# Shaping a minibinder against a SET domain-containing protein

A tyrosine on one strand of the target, a SET domain-containing protein, offers a binder both a backbone to pair with and a ring to pack against. The starting design, a 63-residue minibinder, uses both.

Target sequence: MSKKYNEENPLVYCGPSPIHGKGLFARKQIAKGTHIGSYEGPETQKDGMHVLWVYDENDENPVGRNGKNVLRFCNHSSRPNAEFDGFELYAIRRIRKDEEITFHYGEDWDDDE

Starting binder: NNSERKERIFALIRQVLKQKPGLKFSVVFTPRGGIAIVRRPGEPPVTYTLKQLERILKELLAQ

A model of the two together, with the target as the first chain:
């Protein structure tokens, strides 16, 4: 069997979010620095709702990955508790059980225009 | 939109790396924005928003 995008993640689950529709939540307490999971899905050349583009100095072009696992539900917060380093999601502070897991999209670029 | 910003930042990174090959970039673009980790020799990594990253890249090219 090739890569499983539907594999259960022992640290997180998807549920309703006050931020946007669905969100990503901790199944149990997650320590700062913990690797939460990898953003998994087929490579793509097209933008989409769940596509992350990652540029790394080892590649000449960015890689687009159309997220199909549970991490695609991770929402933005101005005070995040997680961070993507490439396609890998890490806790940047302690996350309590059932707390929503969030990362910073960056500043809202609509405010800048 | 975010697609235009992505293309602009990618082009700026390529230009900066030609001038300053010691810099290392790890940039994640999302549909709503993005975040970057920039590593300079002898310094700890710094995390930037795409807005901050674009500003810094332009400043580096202007030096």
């Amino acid at each position: 069997m090739s890569k499983k995008y539907n594999e259960e993640n022992p640290l997180v689950y998807c549920g309703p979010s006050p931020i946007h529709g669905k969100g990503l939540f901790a199944r149990k307490q997650i320590a700062k620095g913990t690797h939460i999971g990898s953003y998994e899905g087929p490579e793509t050349q097209k933008d989409g709702m769940h596509v992350l583009w990652v540029y790394d100095e080892n590649d000449e072009n960015p890689v687009g990955r159309n997220g199909k696992n549970v991490l695609r539900f991770c929402n933005h917060s101005s005070r995040p508790n997680a961070e993507f380093d490439g396609f890998e999601l890490y806790a940047i502070r302690r996350i309590r059980k059932d707390e929503e897991i969030t990362f910073h999209y960056g500043e809202d670029w609509d405010d800048d225009e | 939109n975010n697609s235009e910003r992505k293309e602009r930042i990618f082009a700026l990174i390529r230009q900066v790396l030609k001038q300053k090959p010691g810099l290392k970039f790890s940039v994640v673009f999302t549909p709503r924005g993005g975040i970057a980790i920039v590593r300079r020799p002898g310094e700890p990594p710094v995390t930037y928003t795409l807005k901050q990253l674009e500003r810094i890249l332009k400043e580096l090219l202007a030096q």

The binder's first strand pairs with target Tyr55 and Trp53, while its first helix covers their rings. All structures and binding effects described here are predicted by computation, and none has been measured in a laboratory.

## Variant 1

Binder Ser26, in the first strand, hydrogen-bonds to target Asp85, and binder Thr49, in the third, rests on target Gly106 and Glu107. What do S26Y and T49E do together?

The predicted effect is negative, and the start remains the running best. The variant has no reliable placement on the target. Tyrosine may crowd the paired strand, or glutamate may be repelled by acidic neighbours, but the two effects cannot be separated.

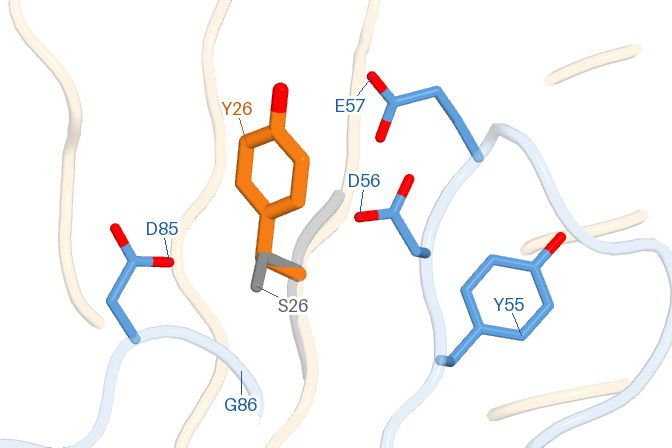
S26Y laid onto the earlier design's pose, with the old side chain gray, the new one orange, and target Tyr55, Asp56 and Asp85 among the residues in blue. These views use one predicted model apiece and draw its polar contacts as dashes; the text counts only contacts that most of the models share.

## Variant 2

Ile37, in the binder's second strand, lies against target Asp85. How does I37D fare?

Predicted affinity falls, so isoleucine stays. No dependable bound structure emerges, but placing one carboxylate beside another probably causes repulsion.

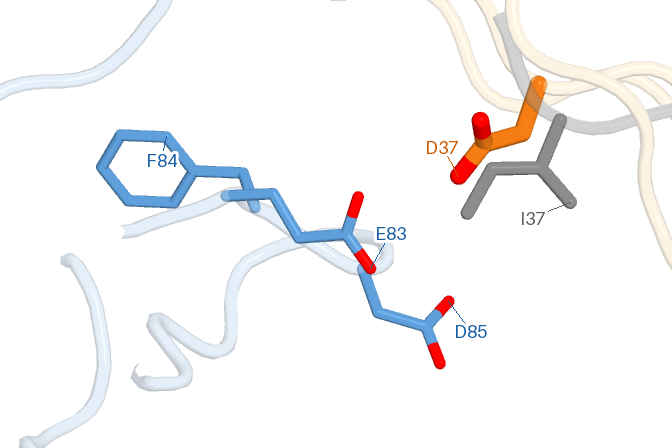
I37D beside target Glu83, Phe84 and Asp85.

## Variant 3

Val27, in the binder's first strand, pairs backbone to backbone with target Tyr55. What follows from V27Y?

It is predicted to be deleterious and is dropped. Its contacts are uncertain. Although the pairing uses only main-chain atoms, a compact, β-branched valine may support the strand where a large ring fits poorly.

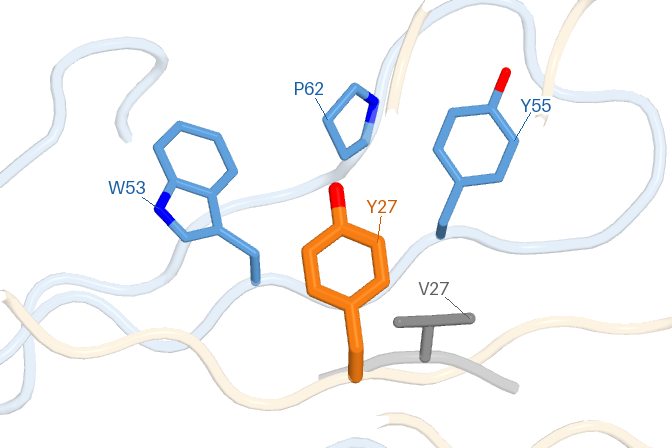
V27Y with target Trp53, Tyr55 and Pro62.

## Variant 4

Binder loop residue Lys24 touches target Glu57, and first-strand Val28 sits against target Leu52, Val54 and Gly86. What is the effect of K24S with V28T?

The pair is predicted to be roughly neutral and is not kept. Ser24 hydrogen-bonds to target Glu57, while Thr28 still meets target Leu52 and Val54 and bonds to the Gly86 backbone. The new bonds may only repay the cost of taking hydroxyl groups out of water.

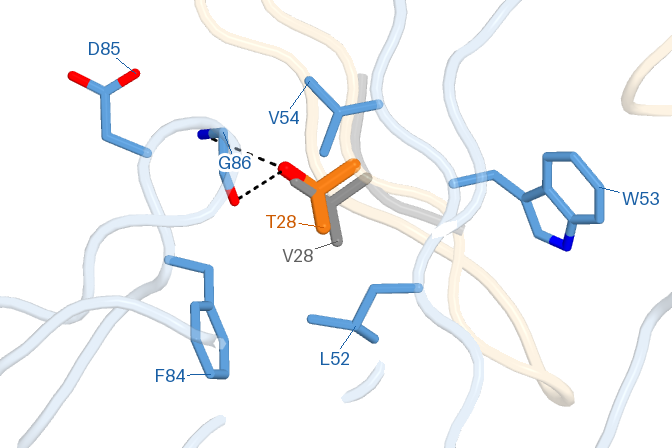
V28T among target Leu52, Val54 and Gly86.

## Variant 5

Gly33, in the loop after the binder's first strand, only grazes target Tyr105 and Trp109. Does the methyl group added by G33A matter?

Predicted affinity rises sharply, and this becomes the running best. Ala33 meets target His76, and the binder shifts. Its Ser3 now hydrogen-bonds to target Asp47 and its Phe10 reaches target Trp53, while some contacts lapse, including the backbone bond from binder Gly34 to target Tyr105. Alanine is less flexible than glycine and may hold the loop in a shape that seats the whole binder better.

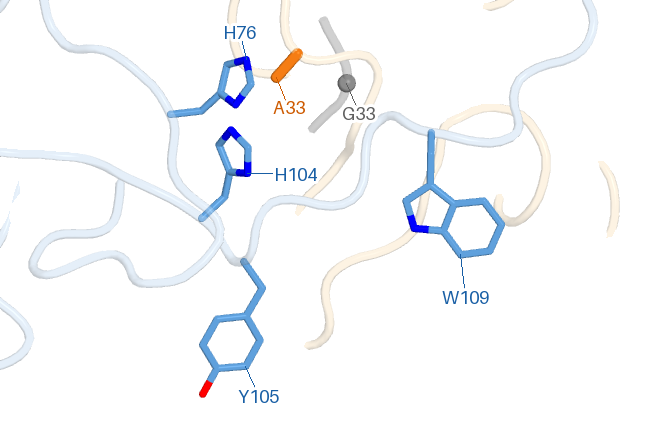
G33A with target His76, His104, Tyr105 and Trp109.

## Variant 6

In the same loop, binder Pro31 nestles against target His50, Val51 and Leu52. What happens with P31R?

The predicted effect is strongly negative, so proline is retained. The variant finds no convincing position on the target. A long, charged side chain probably replaces neither the compact packing of the ring nor its restraint on the backbone.

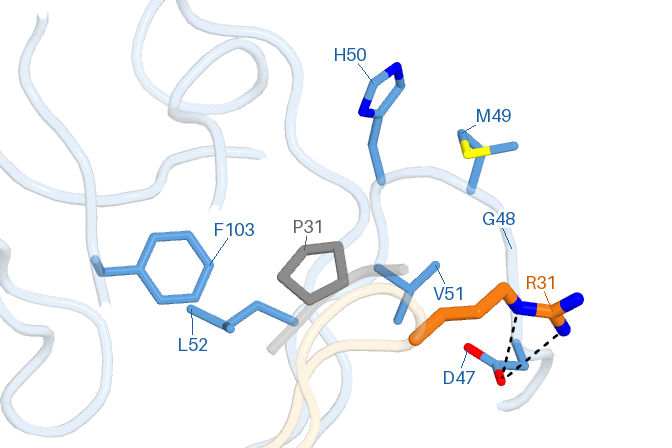
P31R near target His50, Val51, Leu52 and Phe103.

## Variant 7

Asn2, in the binder's first helix, has no lasting target contact, whereas binder Val27 now both pairs with and leans on target Tyr55. How do N2R and V27K combine?

Predicted affinity falls steeply, and both are discarded. The bound arrangement is unresolved. V27K is the likelier cause, since it puts a charge at the strand pairing and tyrosine also fares poorly there, but N2R may contribute.

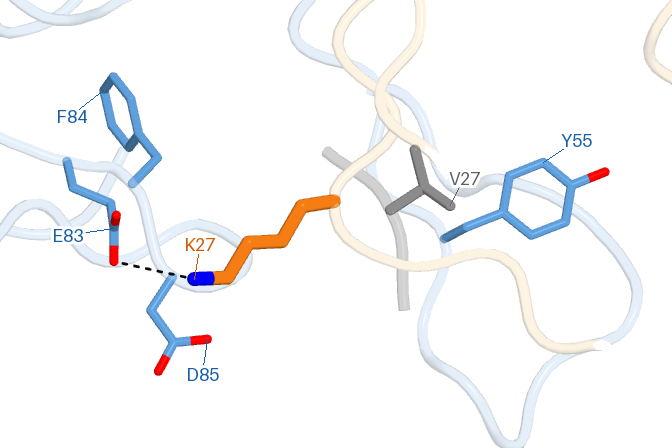
V27K with target Tyr55, Glu83, Phe84 and Asp85.

## Variant 8

Binder loop residue Arg32 touches target Met49 and hydrogen-bonds to the backbone of target Arg72 and Cys74. What does R32P do?

It is predicted to be beneficial and joins the running best. Pro32 keeps the Met49 contact without those bonds. Binder Leu17, Lys24 and Phe25 engage target Glu57, while binder Val27 and Ala33 lose their packing against target Tyr55 and His76, respectively. The arginine's bonds appear dispensable, and its long, positive side chain may suit this loop poorly.

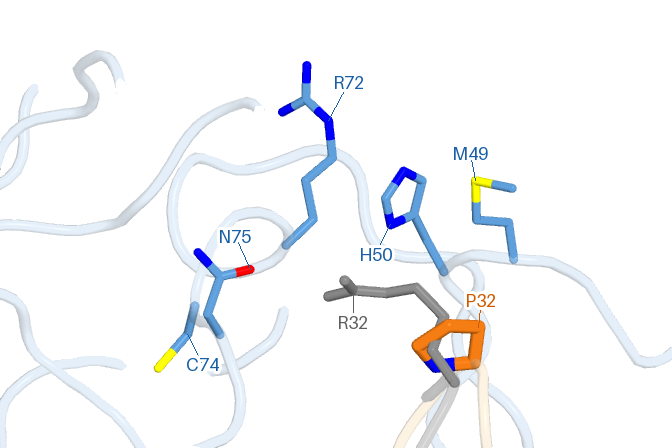
R32P with target Met49, Arg72 and Cys74.

## Variant 9

Thr49, in the binder's third strand, now merely brushes target Asp108. What comes of T49N?

Predicted affinity is about unchanged, and threonine stays. Asn49 lies against target Trp109, but this seemingly peripheral contact brings no clear gain.

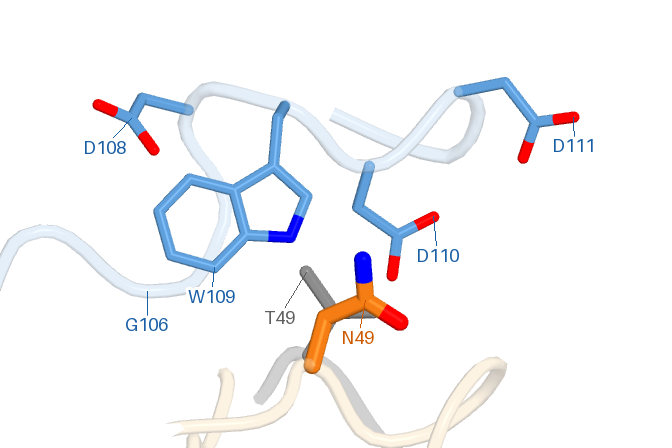
T49N near target Asp108 and Trp109.

## Variant 10

From the binder's second strand, Arg39 forms salt bridges with target Glu83 and Asp85 and bonds to the Phe84 backbone between them. How does R39N compare?

The predicted effect is negative, leaving the running best as it is. Asn39 hardly reaches target Asp85. Binder Ala33 regains target His76, but binder Pro32 and Ile35 lose their packing. Short, uncharged asparagine probably cannot serve this acidic patch.

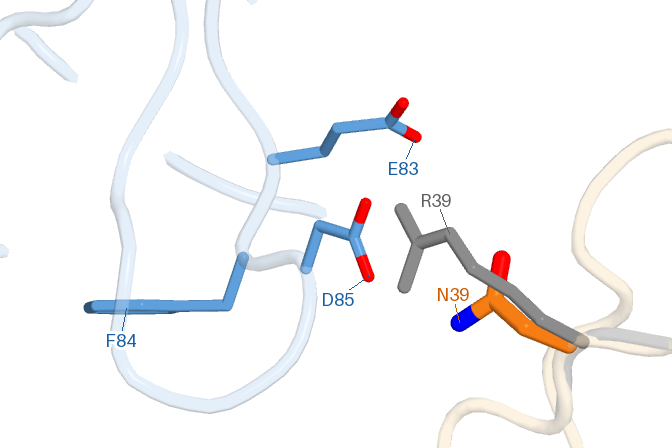
R39N facing target Glu83, Phe84 and Asp85.

## Variant 11

Leu17, in the binder's first helix, touches target Glu57, and binder loop residue Thr30 touches target Phe103. What results from L17R with T30P?

Predicted affinity rises, and both are carried forward. Arg17 lies along target Tyr55 and Glu57 and bonds to the backbone of Asp56 and Asp59, though binder Lys24 and Phe25 give up contacts with Glu57. Pro30 meets both Phe84 and Phe103 of the target. A cation plausibly suits the acidic loop, and a nonpolar ring the aromatic pair, but neither substitution is tested alone.

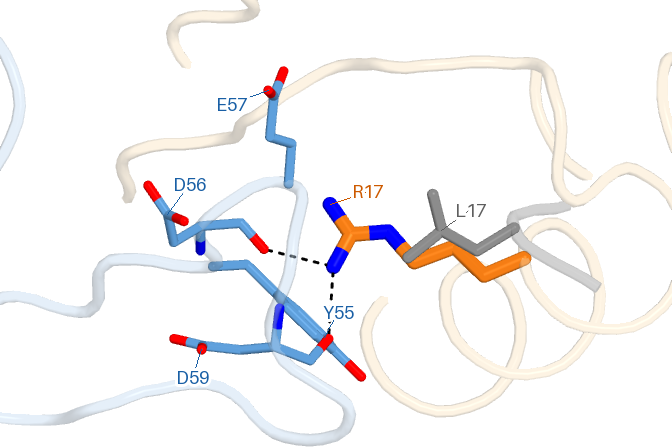
L17R with target Tyr55, Asp56, Glu57 and Asp59.

## Variant 12

Binder Pro31 sits on target His50, Val51 and Leu52, and second-strand Ile35 on target His104. In the binder's loops, Pro32 skims target Met49 and His76, and Pro45 skims target Glu83. What do P31I, P32V, I35L and P45N do together?

The set is predicted to be strongly deleterious and is rejected. Each new residue finds partners on the target: Ile31 meets Tyr39, His50, Leu52 and Phe103, Val32 meets Phe103, Leu35 meets His104 and Tyr105, and Asn45 bonds to Glu83. However, binder Arg39 loses its links to target Glu83 and Phe84, and binder Val28 leaves target Leu52. Those losses, or looser loops without the prolines, may outweigh the new contacts.

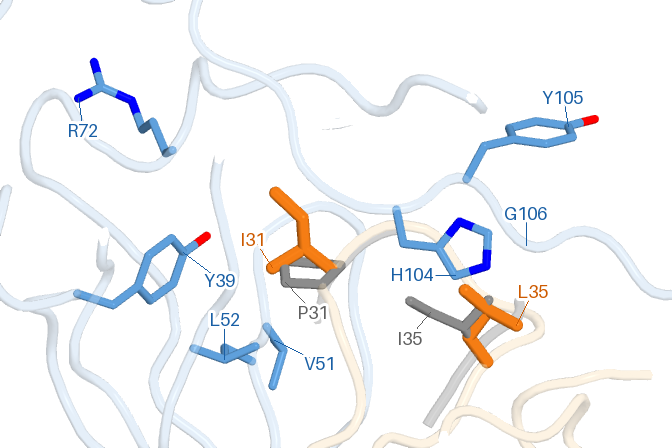
P31I and I35L with target Tyr39, Leu52, His104 and Tyr105.

## Variant 13

Phe29, in the binder's first strand, pairs with the backbone of target Trp53 and also packs against that residue. How does F29I fare?

It is predicted to be about neutral, so phenylalanine remains. Ile29 keeps the backbone bond but loses the packing, and small contact changes occur elsewhere. The strand pairing may matter more here than the aromatic ring.

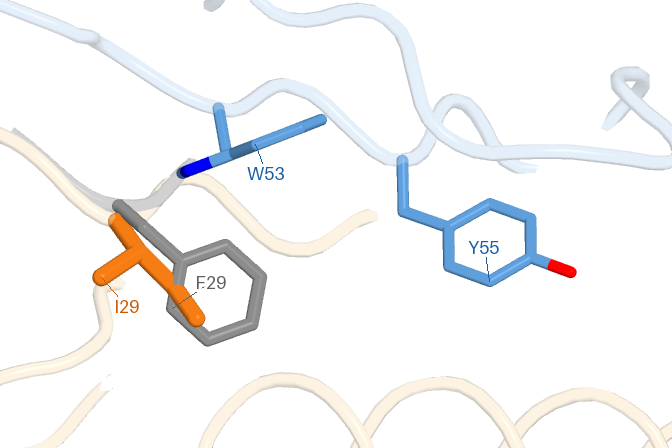
F29I beside target Trp53 and Tyr55.

## Variant 14

In the binder's first helix, Lys6 forms a salt bridge with target Asp47, and Phe10 covers target Trp53, Tyr55 and Pro62. Binder loop residue Pro41 grazes target Glu57, and third-strand Tyr48 makes no persistent contact. What is the effect of K6N, F10Y, P41Y and Y48F?

Predicted affinity falls, and none is kept. Asn6 offers target Asp47 only a hydrogen bond, and binder Ser3 lets go of that aspartate. Tyr10 loses target Trp53, while Tyr41 and Phe48 have no stable target partner. Weaker anchoring of the helix is a plausible cause, despite new bonds from binder Arg14, though no single substitution can be blamed.

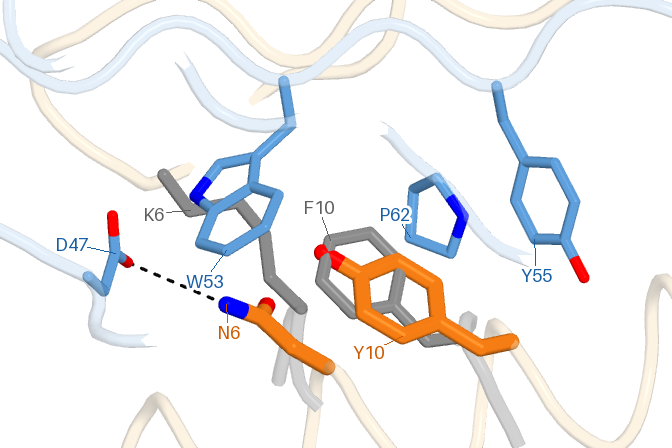
F10Y and K6N with target Asp47, Trp53, Tyr55 and Pro62.

## Variant 15

Binder Val28 contacts target Leu52, Val54 and Gly86, and binder Pro32 lightly touches target Met49 and His76. Thr47 in the binder's third strand and Gln52 in its second helix have no regular target contact. What follows from V28T, P32E, T47V and Q52E?

The predicted effect is positive, and the variant becomes the running best. Thr28 meets target Phe84 and bonds to the Gly86 backbone. Glu32 rests on target Met49 and bonds through its own backbone to target His76. Val47 reaches target His104, while Glu52 stays unengaged. Binder Pro31 also gains target Tyr39 and Phe103, and binder Ala33 pairs with target Gly106. A better-seated loop may explain the gain, but the credit belongs to the group, particularly as V28T is neutral alongside K24S.

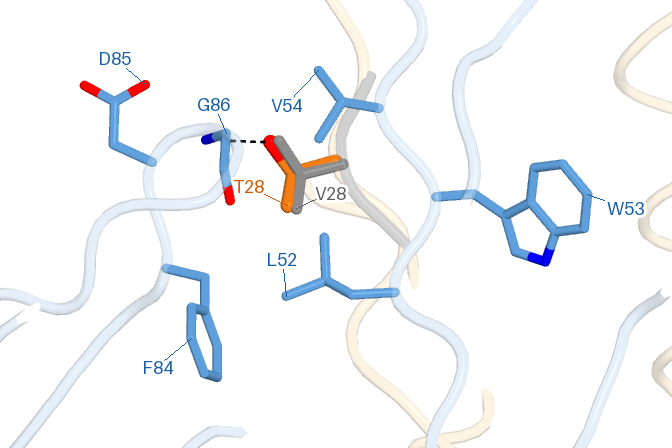
V28T with target Leu52, Val54, Phe84 and Gly86.

## Variant 16

Binder Arg39 still bridges target Glu83 and Asp85 and bonds to the Phe84 backbone. What does R39K change?

Predicted affinity holds about level, and arginine is kept. Lys39 retains only the Asp85 salt bridge, and binder Thr28 loses target Phe84. Set against the asparagine result, this suggests that a positive charge reaching Asp85 is the main requirement.

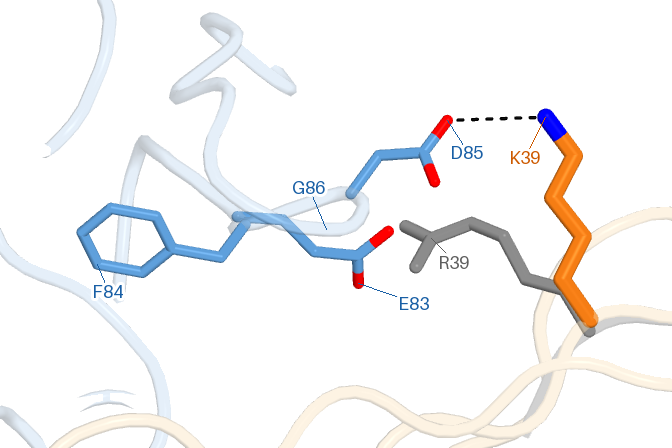
R39K near target Glu83, Phe84 and Asp85.

## What this target wants

The best design overall is variant 15, whose predicted affinity is far above that of the start. It carries L17R, V28T, T30P, R32E, G33A, T47V and Q52E.

Final binder: NNSERKERIFALIRQVRKQKPGLKFSVTFPPEAGIAIVRRPGEPPVVYTLKELERILKELLAQ

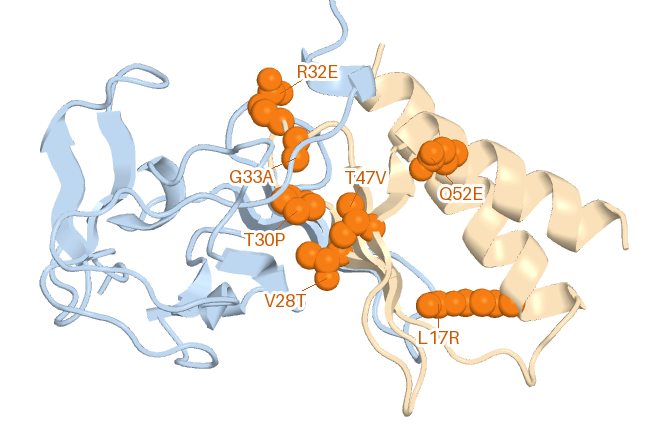
The final complex, with the target pale blue, the binder pale orange, and side chains that differ from the start as orange spheres.

The predictions favor a binder strand that pairs through positions 27 and 29 with target Tyr55 and Trp53. Valine suits position 27, valine or threonine 28, and phenylalanine or isoleucine 29. In the following loop they favor proline at 31 and alanine over glycine at 33, the clearest single gain. Binder Pro30, against target Phe84 and Phe103, and binder Glu32 and Val47 are supported only as parts of combinations.

Around this core, the favored design lays its Phe10 over target Trp53 and Tyr55 and meets the acidic surface with positive side chains: Lys6 at target Asp47, Arg17 along the target's Asp56 to Asp59 loop, and arginine at 39 facing target Asp85, where lysine also serves.

The predictions argue against aspartate at binder position 37, a short neutral residue at 39, bulky or charged residues at 27, and arginine at 31 or 32. New contacts alone do not ensure higher predicted affinity, especially when established ones are lost in exchange.